# Designing a minibinder for a bacterial four-helix bundle protein

Target sequence: MEETDLFRVFNDLAKEAWDLTLAWPALAQDILGKQFVRAIDSVGANLVGGDGRYSDAEALHFFEFARGSARESAFWIRQAVQRSLIVPQQADQMLKRIESGQKMLNSLINYRRRTKNKGIVRETVSIYRLGTLSHLAPSAPRLAPGASFQISHGGDL

Starting binder: MLFGVSLDDVEGLSKKDKKKLYKKLFKKFYKTMKKLYKEKKTDKAYDLTDEAIKFFSEYRERFLN

In silico complex, binder last:
Amino acid sequence: MEETDLFRVFNDLAKEAWDLTLAWPALAQDILGKQFVRAIDSVGANLVGGDGRYSDAEALHFFEFARGSARESAFWIRQAVQRSLIVPQQADQMLKRIESGQKMLNSLINYRRRTKNKGIVRETVSIYRLGTLSHLAPSAPRLAPGASFQISHGGDL
Amino acid sequence: MLFGVSLDDVEGLSKKDKKKLYKKLFKKFYKTMKKLYKEKKTDKAYDLTDEAIKFFSEYRERFLN
């Protein structure tokens, strides 16, 4: 399982959530769309925050917050289905992708807890490097260590 | 700025006090986030997350390495 894949799962979902909610009536955008988009965007934000590399305890807290935001995103998708704002087939596909990302996130949290608890000297790990560990193909470069590409999500967040 | 502390306020502190303040602010951030989620104020939690990520990233870069 790869950190690059984890970030892409939620980044792709954030793009889809944005495009989907733009088509909603104004009331639905204001009440449900805003909350849905904020929840899904917060997953990515917390992944970047956890990739800051200061300590395992800090990273774990950010990743735990990311997990909470992922659960909230799934809640809003289900609420939107109940209001006929998402066709059930599209909602099911998005929910399955959230579930896949949640499994990756749980693996990342468990990995970081094991490293923290055992006092193992660990190599610095970023969300881009962890993705490489799971892929056969090389992933993103390792050029920006500490802040791990504190690039904004899609530019200006 | 986070919890009323600006990065300029940190510049004049000793190296030891910079580390101590960072840990204090992060602890306050974590506790505040847990409270906001418990109270279902997730819009405020997401605002705080955005502020904290920028603040702590710059704090670490400028003062802790």
């Amino acid at each position: 399982m790869e950190e690059t894949d984890l970030f892409r799962v939620f980044n792709d979902l954030a793009k889809e959530a944005w495009d989907l909610t733009l088509a909603w009536p104004a009331l639905a955008q204001d009440i449900l769309g805003k909350q849905f988009v904020r929840a899904i965007d917060s997953v990515g934000a917390n992944l970047v925050g956890g990739d800051g590399r200061y300590s395992d305890a800090e990273a774990l807290h950010f990743f735990e917050f990311a997990r909470g935001s992922a659960r909230e995103s799934a809640f809003w998708i289900r609420q939107a289905v109940q209001r006929s704002l998402i066709v059930p087939q599209q909602a099911d596909q998005m929910l399955k992708r959230i579930e896949s990302g949640q499994k990756m996130l749980n693996s990342l949290i468990n990995y970081r807890r094991r490293t923290k608890n055992k006092g193992i000297v660990r190599e610095t790990v970023s969300i881009y490097r962890l993705g490489t560990l799971s892929h056969l193909a090389p992933s993103a470069p390792r050029l920006a260590p500490g802040a791990s590409f504190q690039i904004s999500h899609g530019g200006d967040l | 700025m986070l919890f009323g502390v600006s990065l300029d306020d940190v510049e004049g502190l000793s190296k030891k006090d910079k580390k101590k303040l960072y840990k204090k602010l992060f602890k306050k951030f974590y506790k505040t986030m847990k409270k906001l989620y418990k109270e279902k104020k997730t819009d405020k939690a997401y605002d705080l997350t955005d502020e904290a990520i920028k603040f702590f990233s710059e704090y670490r870069e400028r003062f802790l390495n």

All structures and binding effects described here are computed, and none has been measured.

## 1. Y30V

Is Y30V a neutral change for binding? No, it is predicted to be beneficial. On binder helix 2, Y30 lies against the target's H61 and F65. Valine keeps only H61, and the binder shifts its pose. A compact side chain may let the helix settle more comfortably, although the contacts alone do not explain the gain. This variant becomes the template, the design on which further substitutions are made.

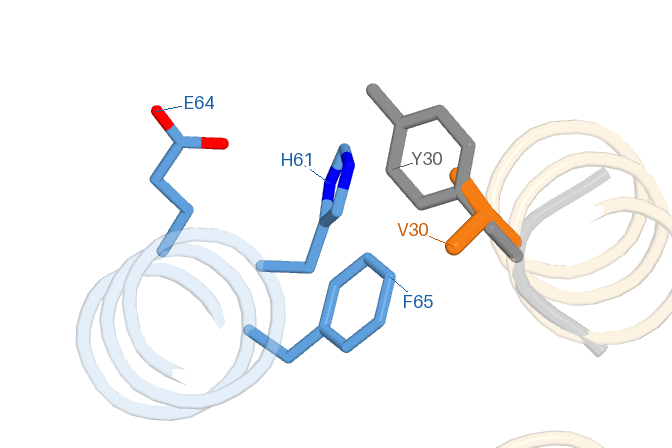
Y30V beside target H61, E64 and F65, with the old side chain in gray, the new one in orange and the target's residues in blue. Here and below, any dashes link polar atoms that lie close in one sampled model; the text follows the consensus of the predictions, so the two can differ.

## 2. D47Y

Is D47Y worth synthesizing if the goal is tighter binding? No, it is predicted to bind far worse. D47, on binder helix 3, forms a salt bridge with the target's R38, whereas the tyrosine variant cannot be placed reliably on the target. Replacing a small acid with a bulky neutral ring probably costs an important charge pairing. The template keeps D47.

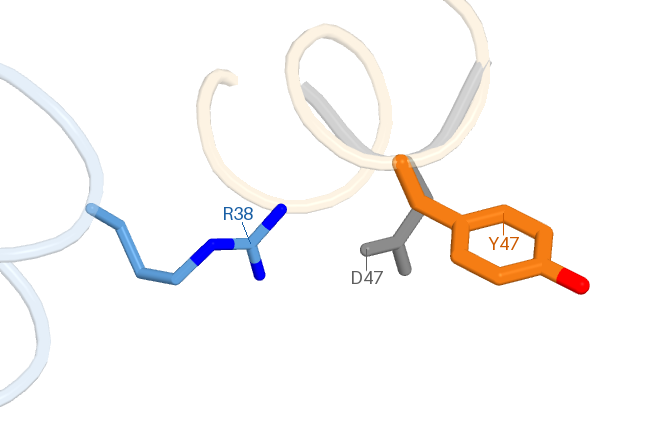
D47Y near target R38, with the variant laid onto the earlier design's pose.

## 3. F26H

What does F26H do to complex formation? It is predicted to disfavor it. F26, on binder helix 2, rests against target E58, H61 and F62. With histidine, no dependable binding arrangement emerges. Its smaller, more polar ring is presumably a poor replacement for phenylalanine on this partly aromatic surface, and F26 stays.

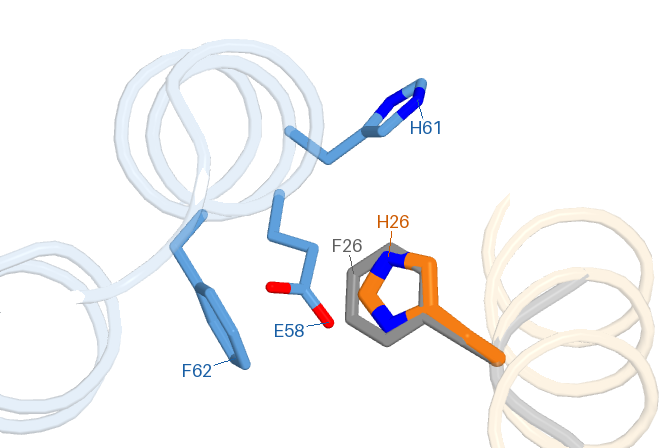
F26H overlaid on the earlier design's pose, with target E58, H61 and F62.

## 4. T49N

Does T49N weaken the interaction? No, the modelled interaction tightens. T49, on binder helix 3, only grazes the target's N46. Asparagine makes a hydrogen bond to it, and the pose adjusts. An amide can both donate and accept hydrogen bonds, which plausibly makes it a good partner for the target's own amide. The template is now Y30V/T49N.

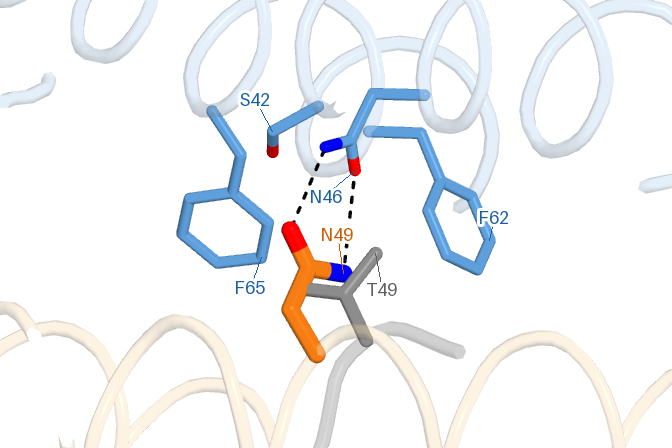
T49N among target S42, N46, F62 and F65.

## 5. F29L

With F29L, would the binder hold the target more firmly? No, much less firmly, according to the prediction. F29, on binder helix 2, sits against target F62 and F65, while leucine meets H61 instead.

In the altered pose, binder Y46 and N49 reach target F65, and N49 hydrogen-bonds to target H61. Binder V30 loses target H61, and Y46 loses target A39. The new contacts do not compensate, suggesting that this site needs an aromatic ring as well as hydrophobicity. F29 is retained.

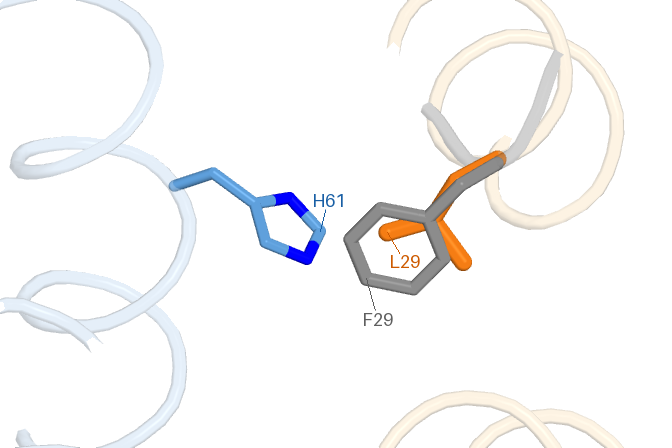
F29L near target H61, with the old binder laid onto the new pose.

## 6. F26Y

What does F26Y do to affinity? It lowers the predicted affinity sharply. Tyrosine adds just a hydroxyl to the binder ring that contacts target E58, H61 and F62, yet the variant's position on the target becomes uncertain. The hydroxyl may lack room or a hydrogen-bonding partner. As with histidine, a more polar ring seems unwelcome, and the template is unchanged.

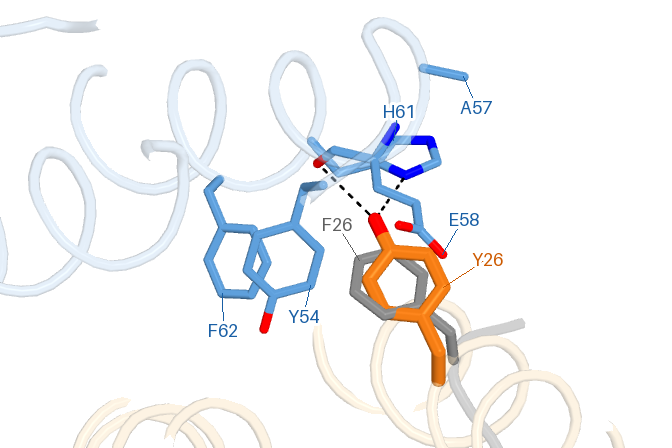
F26Y with target Y54, A57, E58, H61 and F62.

## 7. Y46V

Is Y46V neutral for binding? No, it is predicted to be highly detrimental. Y46, on binder helix 3, spreads across target R38, A39, S42, S69 and E72, and hydrogen-bonds to E72. The valine variant yields no trustworthy pose. A short, branched side chain offers neither the broad ring nor the hydroxyl, which likely removes an anchor. Y46 stays.

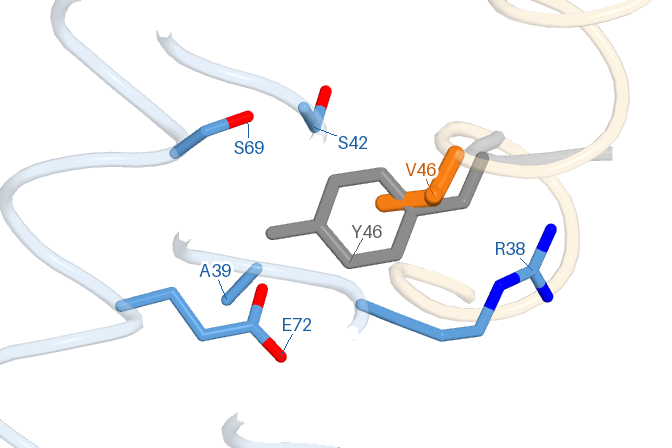
Y46V placed on the earlier design's pose, among target R38, A39, S42, S69 and E72.

## 8. R60T

Is R60T worth making for tighter binding? No, it is expected to bind worse. R60, on binder helix 3, both leans on and hydrogen-bonds to Y54 in a target loop. Threonine keeps the touch but loses the bond, probably because it lacks arginine's reach.

The pose also moves: binder F29 trades target F65 for H61, while binder Y46 leaves target A39, meets F65 and hydrogen-bonds to S69. The template keeps R60.

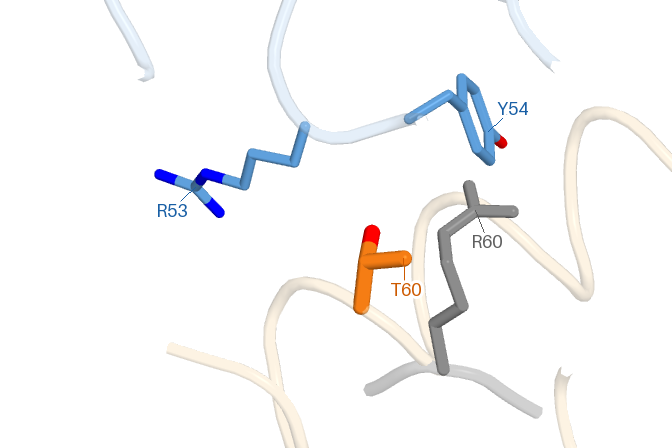
R60T beside target R53 and Y54.

## 9. K34L

How does K34L affect complex formation? It is predicted to leave it about the same. K34, on binder helix 2, merely brushes target H61, and leucine makes no lasting contact with the target. This position seems too peripheral for the change from charged to hydrophobic to matter. K34L is not carried forward.

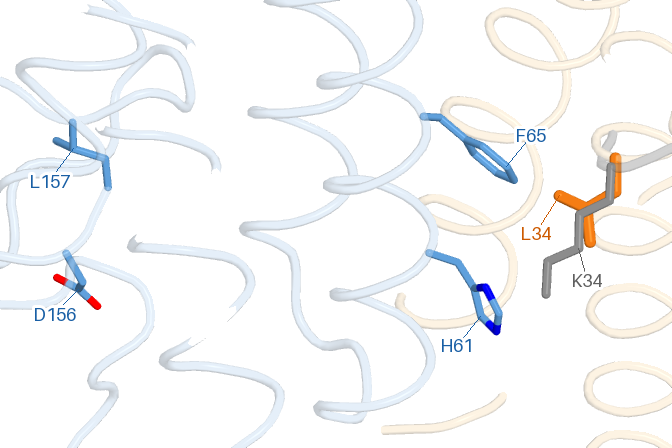
K34L with target H61, F65, D156 and L157.

## 10. Y46A

Does Y46A weaken the interaction? Yes, the computed interaction is weaker. Binder A46 still touches target R38, but gives up tyrosine's contacts with A39, S42, S69 and E72, including the hydrogen bond. The penalty is milder than with valine, so lost bulk cannot be the whole story; alanine's greater preference for helices may help. The template retains Y46.

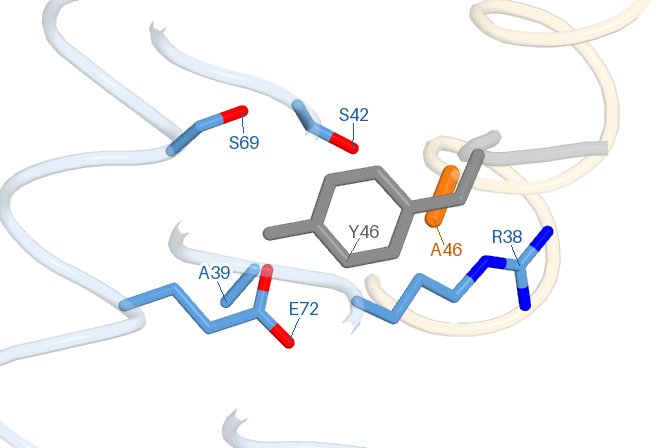
Y46A facing target R38, A39, S42, S69 and E72.

## 11. F26H

On the template that now carries T49N, would F26H give a firmer hold? No, the predicted hold is far weaker. This time the variant can be placed, and binder H26 keeps target E58 and H61 but loses F62. Together with the earlier substitutions here, this suggests that a nonpolar ring reaching F62 is what makes phenylalanine valuable. F26 remains.

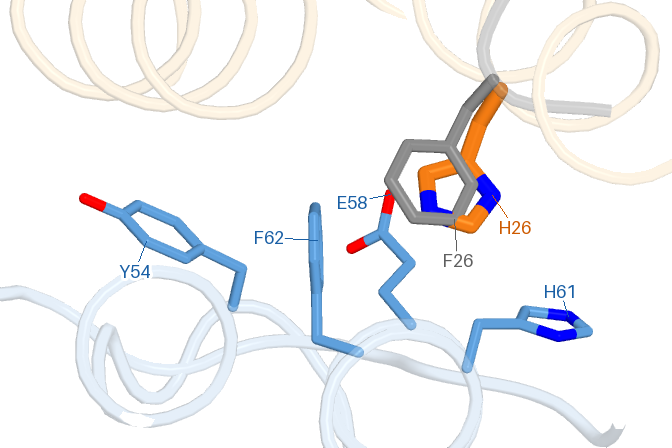
F26H next to target Y54, E58, H61 and F62.

## 12. Y46E

What does Y46E do to affinity? It greatly reduces the predicted affinity. Tyrosine's broad contact from target R38 to E72 gives way to a variant with no reliable pose. Glutamate might in principle pair with R38, but it lacks the ring and would bring negative charge toward E72, which tyrosine hydrogen-bonds to. Like valine and alanine, it does not enter the template.

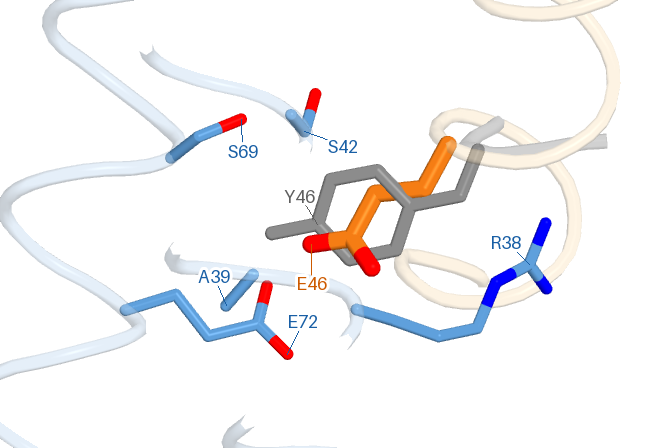
Y46E superimposed on the earlier design's pose, with target R38, A39, S42, S69 and E72.

## 13. Y37R

Is Y37R a neutral change? No, it is predicted to improve binding. In the template, Y37 on binder helix 2 lies against target F65 and L157. Arginine only skims target F65, G68, S69 and E72. Elsewhere, binder D43 gains a salt bridge with target R38, while binder R60 comes close to the similarly charged target R53.

The new salt bridge and a positive charge near E72 may both help, but arginine's light contacts leave the cause uncertain. The template becomes Y30V/Y37R/T49N.

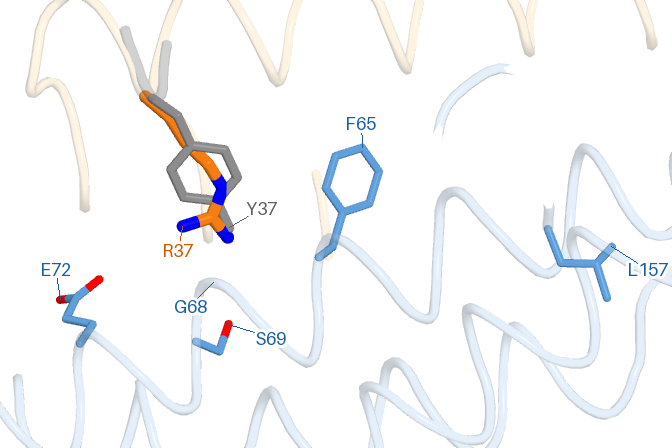
Y37R near target F65, G68, S69, E72 and L157.

## 14. N49R

Is N49R worth synthesizing for a tighter complex? No, its predicted binding is much worse. Like asparagine, arginine at binder position 49 hydrogen-bonds to target N46. It also bonds to target S42 and presses against N46 and F62.

However, binder F26 loses target H61, binder Y46 loses its packing against target E72, and binder D50 loses a salt bridge with target R38. The long, charged side chain appears to gain local contacts at the expense of the wider fit. N49 stays.

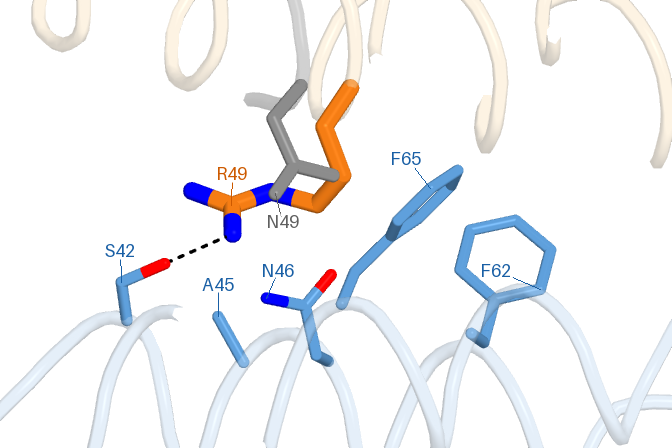
N49R amid target S42, A45, N46, F62 and F65.

## 15. M33G

What is the effect of M33G on complex formation? It is predicted to be unfavorable. M33, on binder helix 2, rests on target F65, and glycine has no side chain to maintain that contact. As the binder repositions, its F29 moves from target F65 to H61, and its Y46 picks up target F65 and a hydrogen bond to S69. Lost hydrophobic packing and glycine's tendency to loosen helices could both contribute. The template keeps M33.

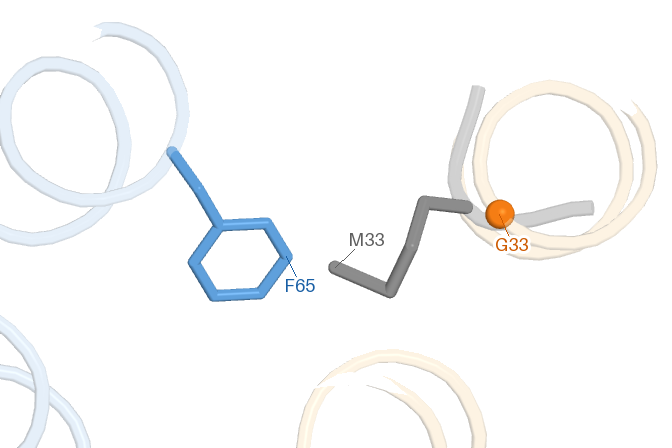
M33G opposite target F65.

## 16. S57H

Does S57H weaken the interaction? No, the modelled interaction is essentially unaffected. S57, on binder helix 3, has no consistent target contact, and histidine only just reaches target Y54. Binder R60 no longer sits close to the positive charge of target R53, but this brings no clear benefit. Position 57 seems to lie at the rim of the interface, and serine is kept.

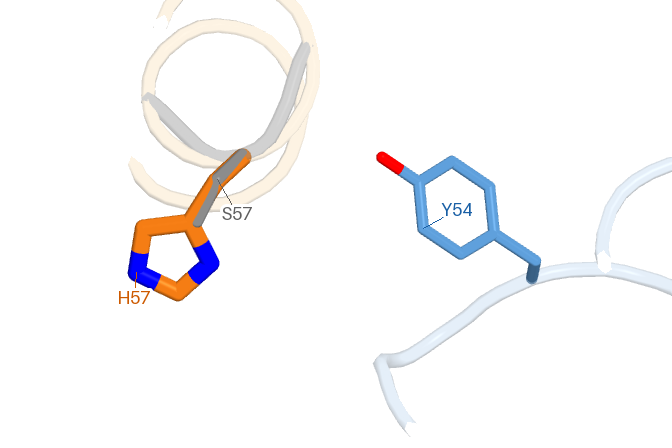
S57H near target Y54, with the old binder laid onto the new pose.

## 17. V30F

Would V30F make the binder hold on more firmly? No, a looser hold is predicted. Phenylalanine keeps valine's contact with target H61 and adds E58. Binder F29 and M33 also gain H61, but binder F26 loses it and F29 leaves target F65. Binder Y46 exchanges target A39 for F65.

Valine thus outperforms both tyrosine and phenylalanine, suggesting that a large ring here disturbs its neighbors' packing. V30 stays.

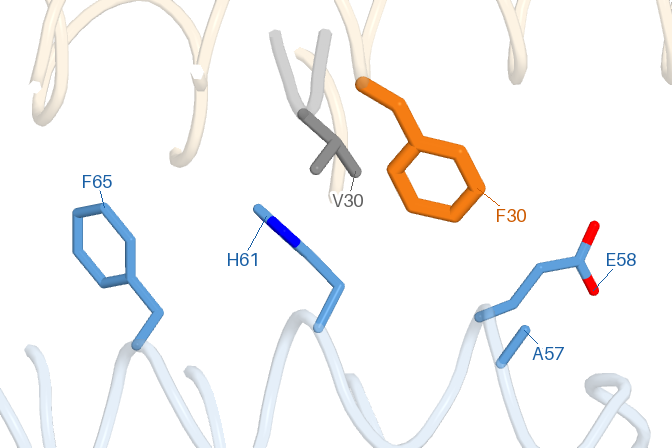
V30F beside target A57, E58, H61 and F65.

## What this target wants from a binder

The best design is Y30V/Y37R/T49N. It is predicted to bind far better than the starting binder, and its modelled interface is confident.

Final binder: MLFGVSLDDVEGLSKKDKKKLYKKLFKKFVKTMKKLRKEKKTDKAYDLNDEAIKFFSEYRERFLN

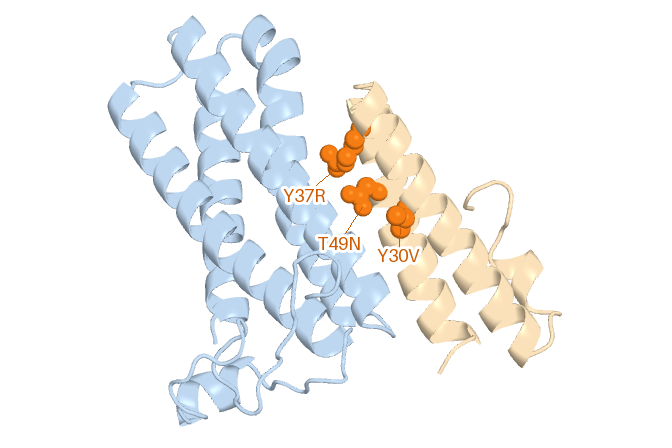
The final complex, with the target in pale blue, the binder in pale orange and the side chains that differ from the start as orange spheres.

On binder helix 2, the predictions favor nonpolar side chains against the target's H61, F62 and F65: phenylalanine at 26 and 29, methionine at 33 and a compact valine at 30. At 37, they prefer arginine to tyrosine, despite its light contacts.

On binder helix 3, they favor tyrosine at 46, spanning target R38 to E72, and aspartate at 47, paired with R38. Binder D43 and D50 also form salt bridges with that arginine. Asparagine at 49 suits target N46, and arginine at 60 suits target Y54. Binder Y22 contacts target E58, and binder I53 contacts target A45, N46 and F62, but these two, like D43 and D50, remain untested. The substitutions tried at 34 and 57 make little difference.

The predictions argue against polar rings at binder position 26, large rings at 30, arginine at 49, shortening 33 or 60, and giving up the ring at 29 or 46 or the acid at 47. Several poorer variants pull binder position 29 off target F65 and bring binder Y46 onto it, so judge each new contact by what it displaces across the whole interface.